# Interface chemistry of a nanobody designed against a bacterial LysM domain-containing protein

Target, a bacterial LysM domain-containing protein: MNKKFSCTAAVLFSVLCSQAVFAHCDTMDGPLIADAKKAIESNNVNYVLKWVAPESEKDIKQVFSLTMKVRTLNSDAKVLSDRYFFDTLVRIHRNGEGVPFTGVKPSGTPIDRKILAADKALAIGNLSPLNGLVPKDKTAEVQKRFDKALSLKKHDVNNVKAGRAYIEAYVQFFKFAEGEDEGNEHHHH

Starting nanobody: QVQLQESGGGLVQPGGSLTLSCAASGYGVIFLITGWFRQAPGKENEGVAAIYVAIKFKTYADSVKGRFTISRDNAKDTVYLRMNSLKPEDTAIYYCASLVRDRVSGRISLYWGQGTQVTVSS

Computed backbone of the complex, before any changes:
């Protein structure tokens, strides 16, 4: 469990880890969609720009602009335009990670226990939810990544660069806590 | 890369009819959402009707439902707004908008037409 895997084993783990990351970021109750709902509620697209690469920000702004206009036509238009925005956002986010988009999964989709613990740890500001879930020889690195993510968690929503730094640290933290050793950098906004 | 050109506006009497057209020029794109929006003097831009092209879903503002019909001719890349039973409050500049995706780059862009005036008065 403590060994780095070969490229062949990493491919198998990447598929499994991609499914775990996939379930976490691609669910209706996941962090990306939570930020998308805040963007709509506040009419502020900056809530979601941190989830995509800088070159994709214009695409998201244009979809968001039309979403905010069409959603006012009636209640059916609201539901459909909001869902269209969520699907587009998750697709562009996953394309930036170099993985396929297979749709936004419903709320309550099962999520790896270690990912849930990592999210809880950031919510309460300490690592106790991960006690007993991370191998002892990885504890120092988990602490390091947790401290980085926690230090960046609070940021001005309108400072997209700061938000992107947090998302990167957040993803590096929970992927390592889950058991993915992806090296230096694996996730882009 | 894509240009939208509205036509078909004009002056009509209350109860009259007009059909607006929005012709798209450009190639190598997929049309995602196309809609009609309007702005009356002193008022904010408001949505009138939209089509989600891939699923052929049409939707309307409550104020025009039953009087207006949106349609699309895929071969011509043209969207229509057939307006019946026109009222003075329908007076506005009407704009079409299209959200498109480039077939090669995958990039998404929103384009607006320049607008066409509809005036409903006696």
């Amino acid at each position: 469990m403590n060994k780095k895997f070969s490229c062949t084993a990493a491919v198998l783990f990447s598929v499994l880890c991609s499914q775990a990351v996939f379930a976490h970021c691609d669910t209706m109750d996941g962090p990306l969609i939570a930020d998308a709902k805040k963007a709509i509620e506040s009419n502020n697209v900056n809530y979601v720009l941190k989830w995509v690469a800088p070159e994709s920000e214009k695409d998201i702004k244009q979809v968001f602009s039309l979403t905010m206009k069409v959603r006012t036509l009636n209640s059916d238009a609201k539901v459909l335009s909001d869902r269209y925005f969520f699907d587009t956002l998750v697709r562009i986010h996953r394309n930036g990670e170099g993985v396929p988009f297979t749709g936004v999964k419903p709320s309550g989709t099962p999520i790896d226990r270690k990912i849930l613990a990592a999210d809880k740890a950031l919510a309460i500001g300490n690592l106790s939810p991960l006690n007993g879930l991370v191998p002892k020889d990885k504890t120092a690195e988990v602490q390091k990544r947790f401290d980085k993510a926690l230090s960046l968690k609070k940021h001005d929503v309108n400072n997209v660069k700061a938000g992107r730094a947090y998302i990167e640290a957040y993803v590096q933290f929970f992927k390592f806590a889950e058991g993915e050793d992806e090296g230096n950098e694996h996730h882009h906004h | 890369q894509v240009q939208l050109q509205e036509s078909g506006g004009g002056l009509v009497q209350p109860g009259g009819s007009l059909t607006l057209s929005c012709a798209a020029s450009g190639y190598g794109v997929i049309f995602l959402i196309t809609g009609w929006f309007r702005q009356a003097p002193g008022k904010e831009n408001e949505g009138v009707a939209a089509i989600y092209v891939a699923i052929k879903f049409k939707t309307y503002a409550d104020s025009v439902k039953g009087r207006f019909t949106i349609s699309r001719d895929n071969a011509k890349d043209t969207v229509y707004l057939r307006m019946n039973s026109l009222k003075p409050e329908d007076t506005a500049i009407y704009y079409c908008a299209s959200l498109v995706r480039d077939r090669v780059s995958g990039r998404i862009s929103l384009y607006w037409g320049q607008g066409t005036q509809v005036t409903v008065s006696s």

The site is largely helical. Target Val63, Leu66, Val70, Leu80 and Tyr84 offer a hydrophobic surface, alongside charged Asp59 and Arg91 and the loop residue Asn74. All three nanobody CDR loops and part of the framework engage it. Numbering is sequential along each chain.

All structures and outcomes are computed, and none is confirmed experimentally. Each design modifies the best one so far, called the baseline.

## 1. p.Ile108Leu

Binder Ile108, in CDR3, rests against target Asp59 and Val63 and forms a backbone hydrogen bond with Asp59. The leucine design is predicted to be indistinguishable from the baseline, which stays. Leu108 keeps the bond but loses the Val63 contact, suggesting some tolerance for a similar aliphatic side chain.

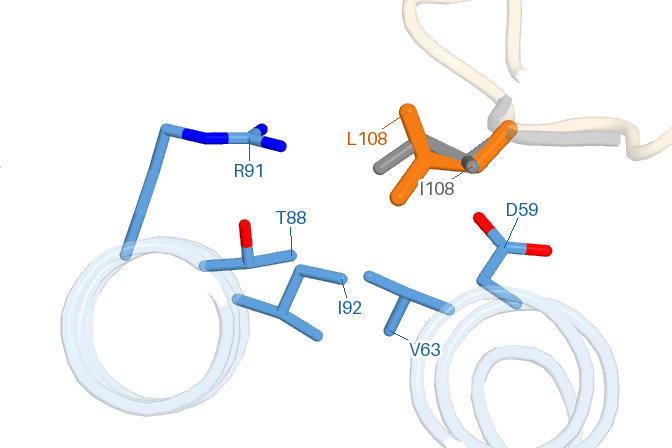
The p.Ile108Leu edit (old side chain gray, new orange) with target Asp59, Val63 and Arg91 (blue). Dashes in these pictures mark polar contacts in a single prediction; a bond that most other predictions lack is treated as absent in the text.

## 2. p.Leu32Trp

In CDR1, binder Leu32 lies against target Tyr84. According to the prediction, tryptophan makes the binder far worse at holding the target. Trp32 only grazes Tyr84, and binder Ile55 leaves target Leu80, so the bulky ring may disturb nearby packing.

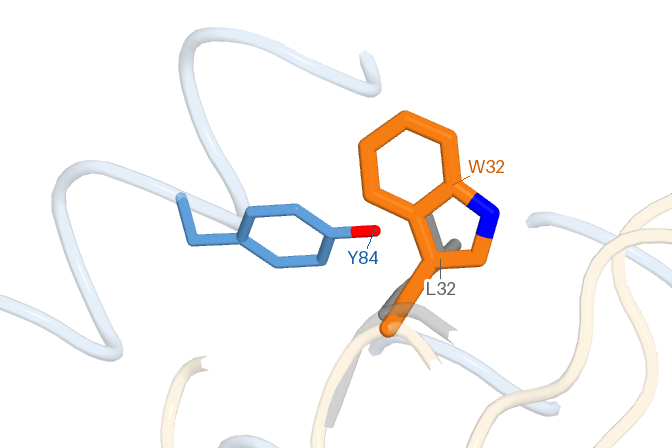
The p.Leu32Trp edit with target Tyr84.

## 3. p.Tyr52Phe/p.Val53Asn/p.Lys58Ile

Binder Tyr52, in CDR2, contacts target Val70, Leu80, Ser81 and Tyr84; binder Val53 and Lys58 have no stable target partners. The combination is a large predicted loss for binding. Phe52 keeps all but Tyr84, which binder Leu99 now touches. These small shifts do not explain the loss.

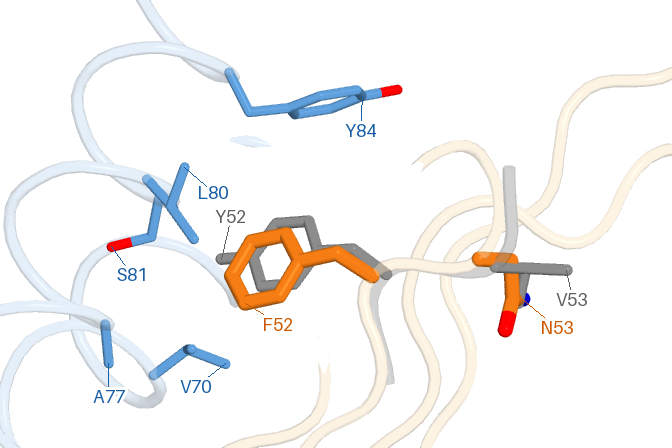
The p.Tyr52Phe/p.Val53Asn edits with target Val70, Leu80, Ser81 and Tyr84.

## 4. p.Thr34Gln/p.Tyr52Phe/p.Val53Asn

The edits at binder Tyr52, on the hydrophobic surface, and Val53 recur, joined by one at CDR1 Thr34, which lacks lasting target contact. Predicted binding is improved, and all three edits enter the baseline.

Phe52 again cedes target Tyr84 to binder Leu99, while binder Thr59 loses target Ala77. Neither Gln34 nor Asn53 steadily touches the target. The contrast with design 3 points to gaining Gln34, keeping binder Lys58, or both, perhaps through effects on loop shape.

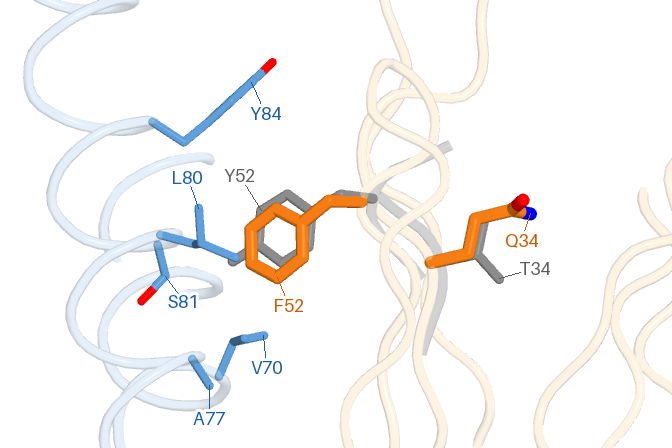
The p.Thr34Gln/p.Tyr52Phe edits with target Val70, Leu80, Ser81 and Tyr84.

## 5. p.Ile30Thr/p.Asp102Asn/p.Leu110Asp

Binder Leu110, in CDR3, contacts target Gln62 and Leu66, with a backbone hydrogen bond to Gln62; binder Ile30 and Asp102 lack stable target contacts. The design is flagged as probably much looser than the baseline. No reliable binding arrangement emerges. A charge beside Leu66 is a plausible cause, although the edits are not separated.

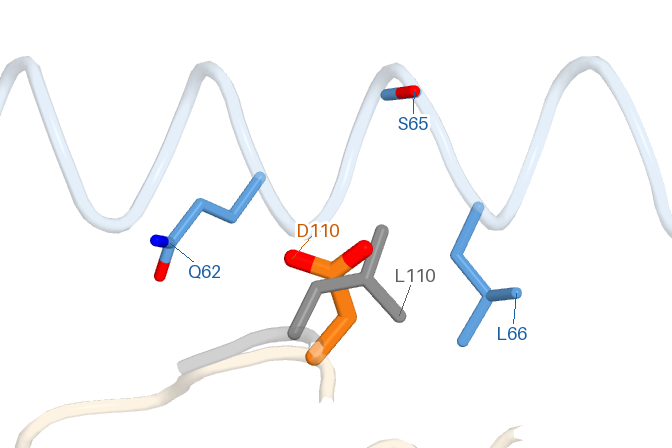
The p.Leu110Asp edit with target Gln62, Ser65 and Leu66.

## 6. p.Leu32Thr/p.Leu99Tyr/p.Leu110Ile

Three binder leucines change: Leu32 on target Tyr84, Leu110 on target Gln62 and Leu66, and CDR3 Leu99 on target Val63, Leu66 and Tyr84. The prediction makes this binder much worse at holding the target. Its placement is uncertain, possibly because several close-fitting side chains change shape at once.

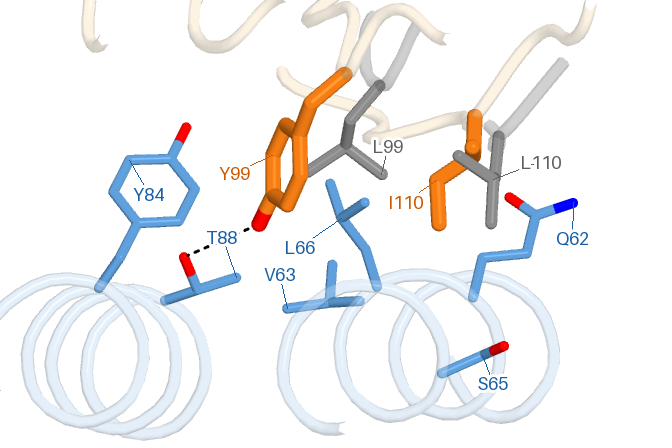
The p.Leu99Tyr/p.Leu110Ile edits with target Gln62, Val63, Leu66 and Tyr84.

## 7. p.Ile108Arg

Binder Ile108 sits against target Asp59 and Val63. Arginine here is a large computed loss for binding. The complex cannot be modelled with confidence. Despite the nearby aspartate, a long cation probably suits the nonpolar Val63 poorly and may be repelled by target Arg91.

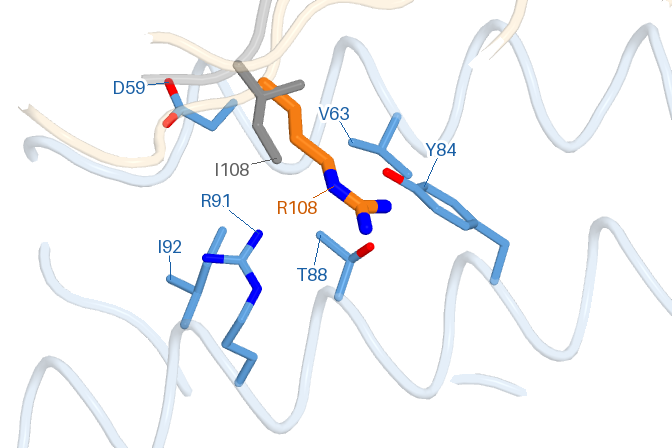
The p.Ile108Arg edit, overlaid on the baseline's pose, with target Asp59, Val63 and Arg91.

## 8. p.Gly106Pro/p.Arg107Tyr/p.Ser109Asn

In CDR3, binder Arg107 forms a salt bridge with target Asp59 and a hydrogen bond to the target Glu55 backbone. Binder Gly106 and Ser109 brush target Asp59 and Gln62, respectively. In modelled binding, the variant is severely impaired.

All three new residues make only glancing contacts, and binder Ala50 loses its packing against target Val70. Removing the arginine's polar bonds probably contributes, though proline may also constrain the loop.

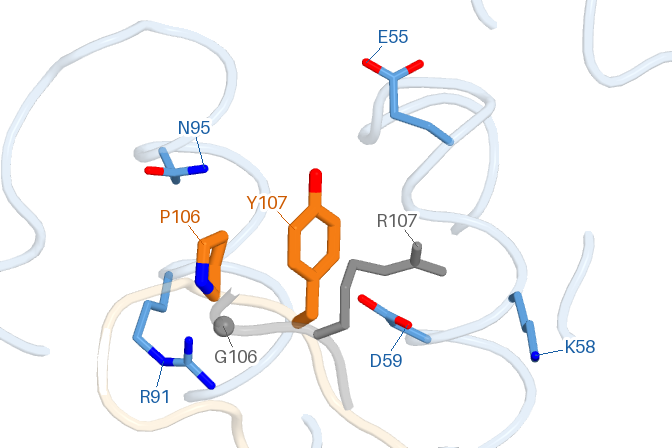
The p.Gly106Pro/p.Arg107Tyr edits with target Glu55, Asp59 and Arg91.

## 9. p.Leu99Phe/p.Arg107Met/p.Ser109Asn

Binder Leu99 meets target Val63, Leu66 and Tyr84, while Arg107 pairs with target Asp59 and Ser109 skims target Gln62. The prediction flags this design as probably far looser than the baseline. Its contacts cannot be assigned reliably. Methionine cannot form a salt bridge and phenylalanine may crowd the helices; either could matter.

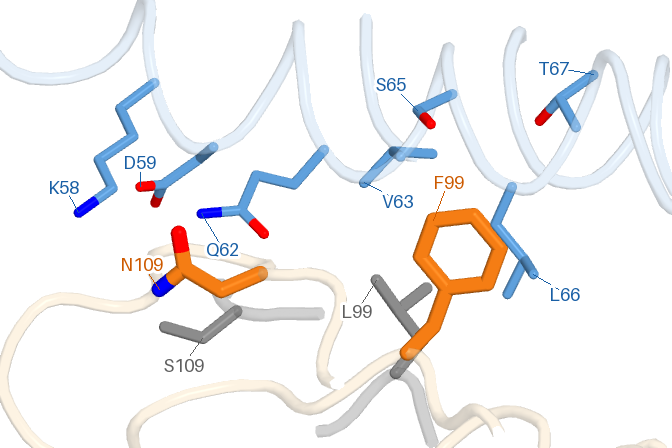
The p.Leu99Phe/p.Ser109Asn edits, overlaid on the baseline's pose, with target Gln62, Val63 and Leu66.

## 10. p.Phe52Trp

Binder Phe52 lies against target Val70, Leu80 and Ser81. According to the prediction, tryptophan leaves the binder far less able to hold the target. No dependable orientation results, suggesting that the space fits a single ring better than an indole.

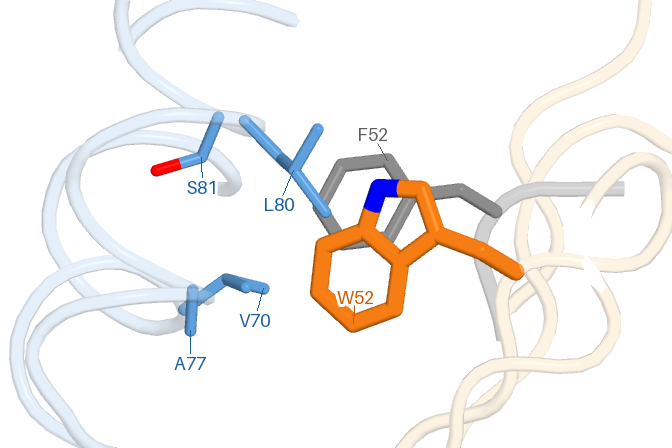
The p.Phe52Trp edit with target Val70, Ala77, Leu80 and Ser81.

## 11. p.Leu32Asp

Binder Leu32 makes a nonpolar contact with target Tyr84. Aspartate is a predicted gain for binding and joins the baseline.

Asp32 stays against Tyr84 and adds a hydrogen bond, presumably accepted from the tyrosine hydroxyl. Elsewhere, binder Phe57 reaches target Asp76 and binder Gly106 forms a backbone hydrogen bond with target Arg91, while binder Ala50 eases off target Val70. The new polar bonds plausibly account for the gain.

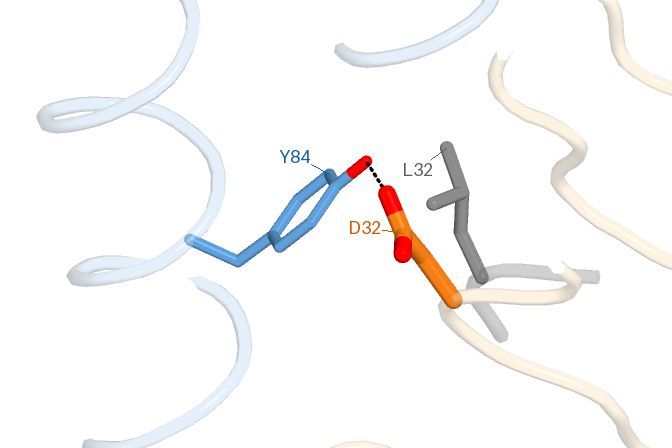
The p.Leu32Asp edit with target Tyr84.

## 12. p.Ile33Arg

Binder Ile33, in CDR1, touches target Leu66 and Tyr84. Computed binding of the arginine variant is strongly impaired. The binder has no trustworthy placement, probably because this hydrophobic position accommodates a long, charged side chain poorly.

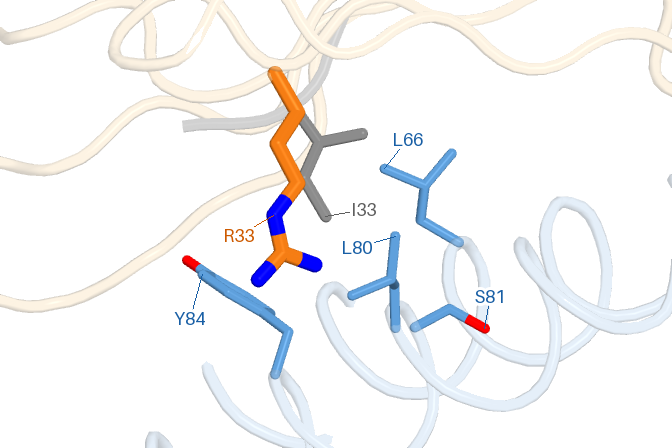
The p.Ile33Arg edit, overlaid on the baseline's pose, with target Leu66, Leu80 and Tyr84.

## 13. p.Asp32Leu/p.Phe57Tyr/p.Ser109Tyr

Binder Asp32 hydrogen-bonds to target Tyr84, CDR2 Phe57 contacts target Asp76 and Leu80, and Ser109 grazes target Gln62. This design is flagged in the prediction as probably looser than the baseline.

Leu32 keeps only packing, Tyr57 loses Asp76, and Tyr109 remains marginal. Binder Gly106 and Arg107 lose their hydrogen bonds to target Arg91 and Glu55, and binder Ile55 leaves Leu80. Reversing the edit of design 11 likely explains part of the decline.

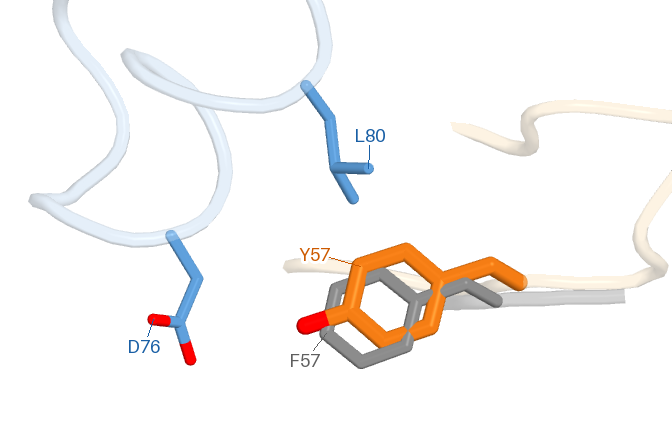
The p.Phe57Tyr edit with target Asp76 and Leu80.

## 14. p.Ala50Gly/p.Thr59Gly/p.Leu99Phe

In CDR2, binder Ala50 lightly touches target Val70 and Leu73, and Thr59 hydrogen-bonds to target Asn74. Binder Leu99 rests on target Val63, Leu66 and Tyr84. The edits are a large predicted loss for binding. The interface is unresolved; the glycines may loosen CDR2, and phenylalanine may again be too bulky.

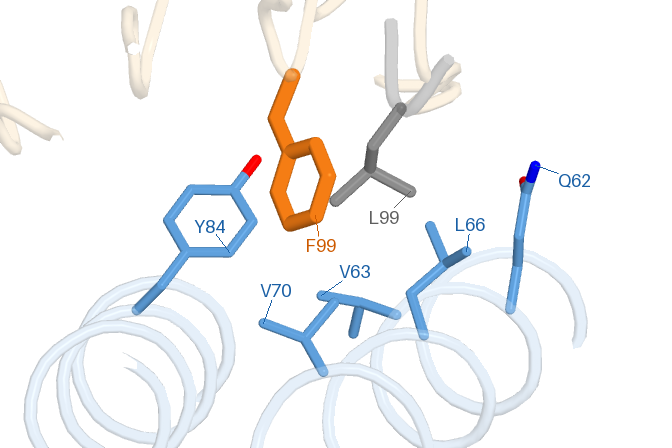
The p.Leu99Phe edit with target Val63, Leu66 and Tyr84.

## 15. p.Phe31His/p.Asp32Leu/p.Ile108Leu

Binder Phe31 has no consistent target contact, Asp32 bonds to target Tyr84, and Ile108 touches target Asp59 and Val63. Predicted binding is impaired.

His31 gains no stable partner, and Leu108 preserves the isoleucine's contacts. Leu32 scarcely reaches Tyr84, and binder Phe57 and Gly106 lose their links to target Asp76 and Arg91. Since p.Ile108Leu alone is neutral in design 1, removing Asp32 is the likeliest cause, though His31 may contribute.

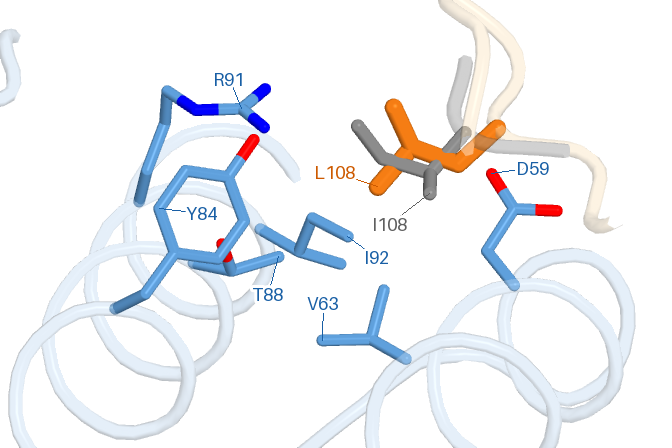
The p.Ile108Leu edit with target Asp59, Val63 and Arg91.

## 16. p.Leu99Gly/p.Gly106Met/p.Ile108Leu

Binder Leu99 covers target Val63, Leu66 and Tyr84, Gly106 bonds to target Arg91, and Ile108 meets target Asp59 and Val63. According to the prediction, these edits make the binder much worse at holding the target. Its position becomes uncertain. Glycine may leave a cavity at 99, while methionine may restrict the loop at 106.

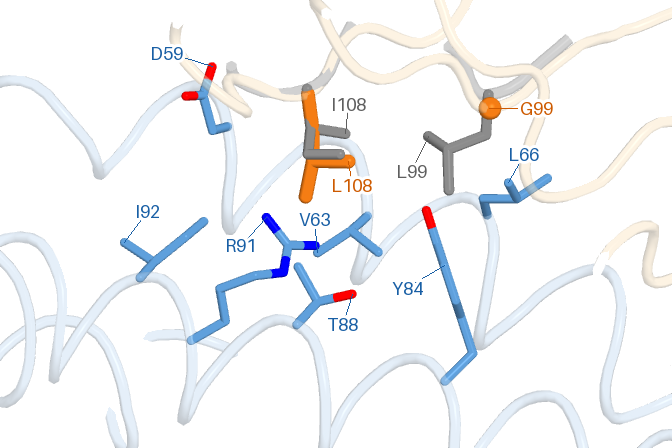
The p.Leu99Gly/p.Ile108Leu edits with target Asp59, Val63, Leu66 and Tyr84.

## 17. p.Asp32Pro/p.Thr59Arg/p.Leu99Pro

Binder Asp32 and Thr59 hydrogen-bond to target Tyr84 and Asn74, respectively, and binder Leu99 occupies the hydrophobic surface. The combination is a large modelled loss for binding. No convincing complex emerges. The prolines may distort their loops, and arginine may fit poorly beside Asn74.

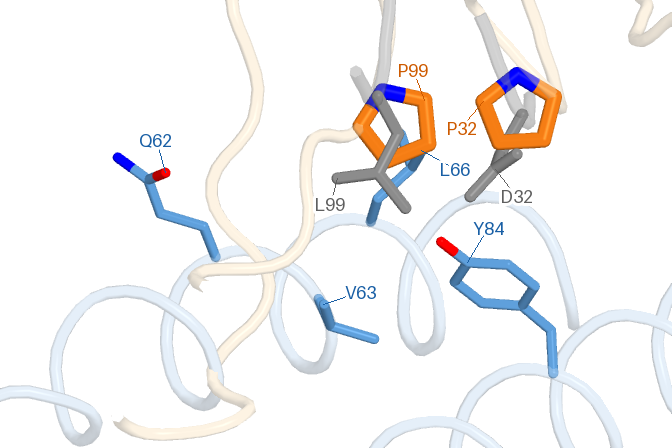
The p.Asp32Pro/p.Leu99Pro edits, overlaid on the baseline's pose, with target Val63, Leu66 and Tyr84.

## The final design and the target's preferences

Design 11 is the best overall, carrying p.Leu32Asp/p.Thr34Gln/p.Tyr52Phe/p.Val53Asn. Its interface is modelled confidently, and its predicted binding is far better than that of the starting nanobody.

Final sequence: QVQLQESGGGLVQPGGSLTLSCAASGYGVIFDIQGWFRQAPGKENEGVAAIFNAIKFKTYADSVKGRFTISRDNAKDTVYLRMNSLKPEDTAIYYCASLVRDRVSGRISLYWGQGTQVTVSS

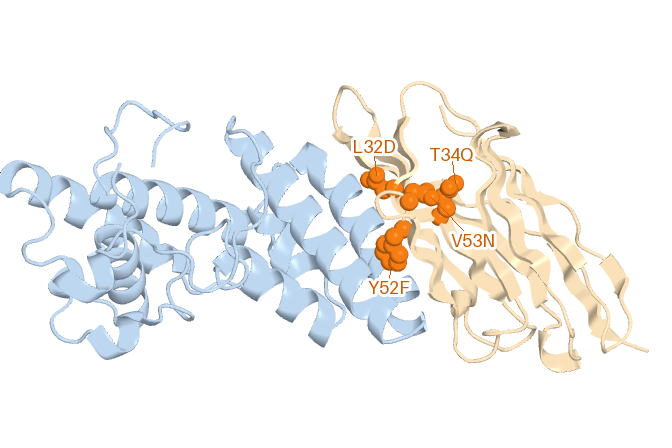
The final complex, with the target pale blue, the binder pale orange and side chains that differ from the start as orange spheres.

The predictions favor moderately sized hydrophobic side chains against the target helices. Aliphatic binder Ile33, Leu99, Ile108 and Leu110 together cover target Val63, Leu66 and Tyr84, with leucine also tolerated at 108. Binder Phe52, Ile55 and Phe57 gather around target Leu80. Framework Phe37 and Trp112 contact target Lys69, although alternatives there are untested.

Polar bonds complement this packing. The clearest single preference is for aspartate at binder position 32, bonded to target Tyr84. The favored design also keeps binder Arg107 paired with target Asp59, binder Gly106 bonded to target Arg91, and binder Thr59 and Tyr60 bonded to target Asn74.

The predictions disfavor tryptophan at binder positions 32 and 52 and arginine at 33 and 108. Every design replacing binder Leu99, Arg107 or Leu110 also fares far worse, always alongside other edits, so the cautious choice is to retain all three.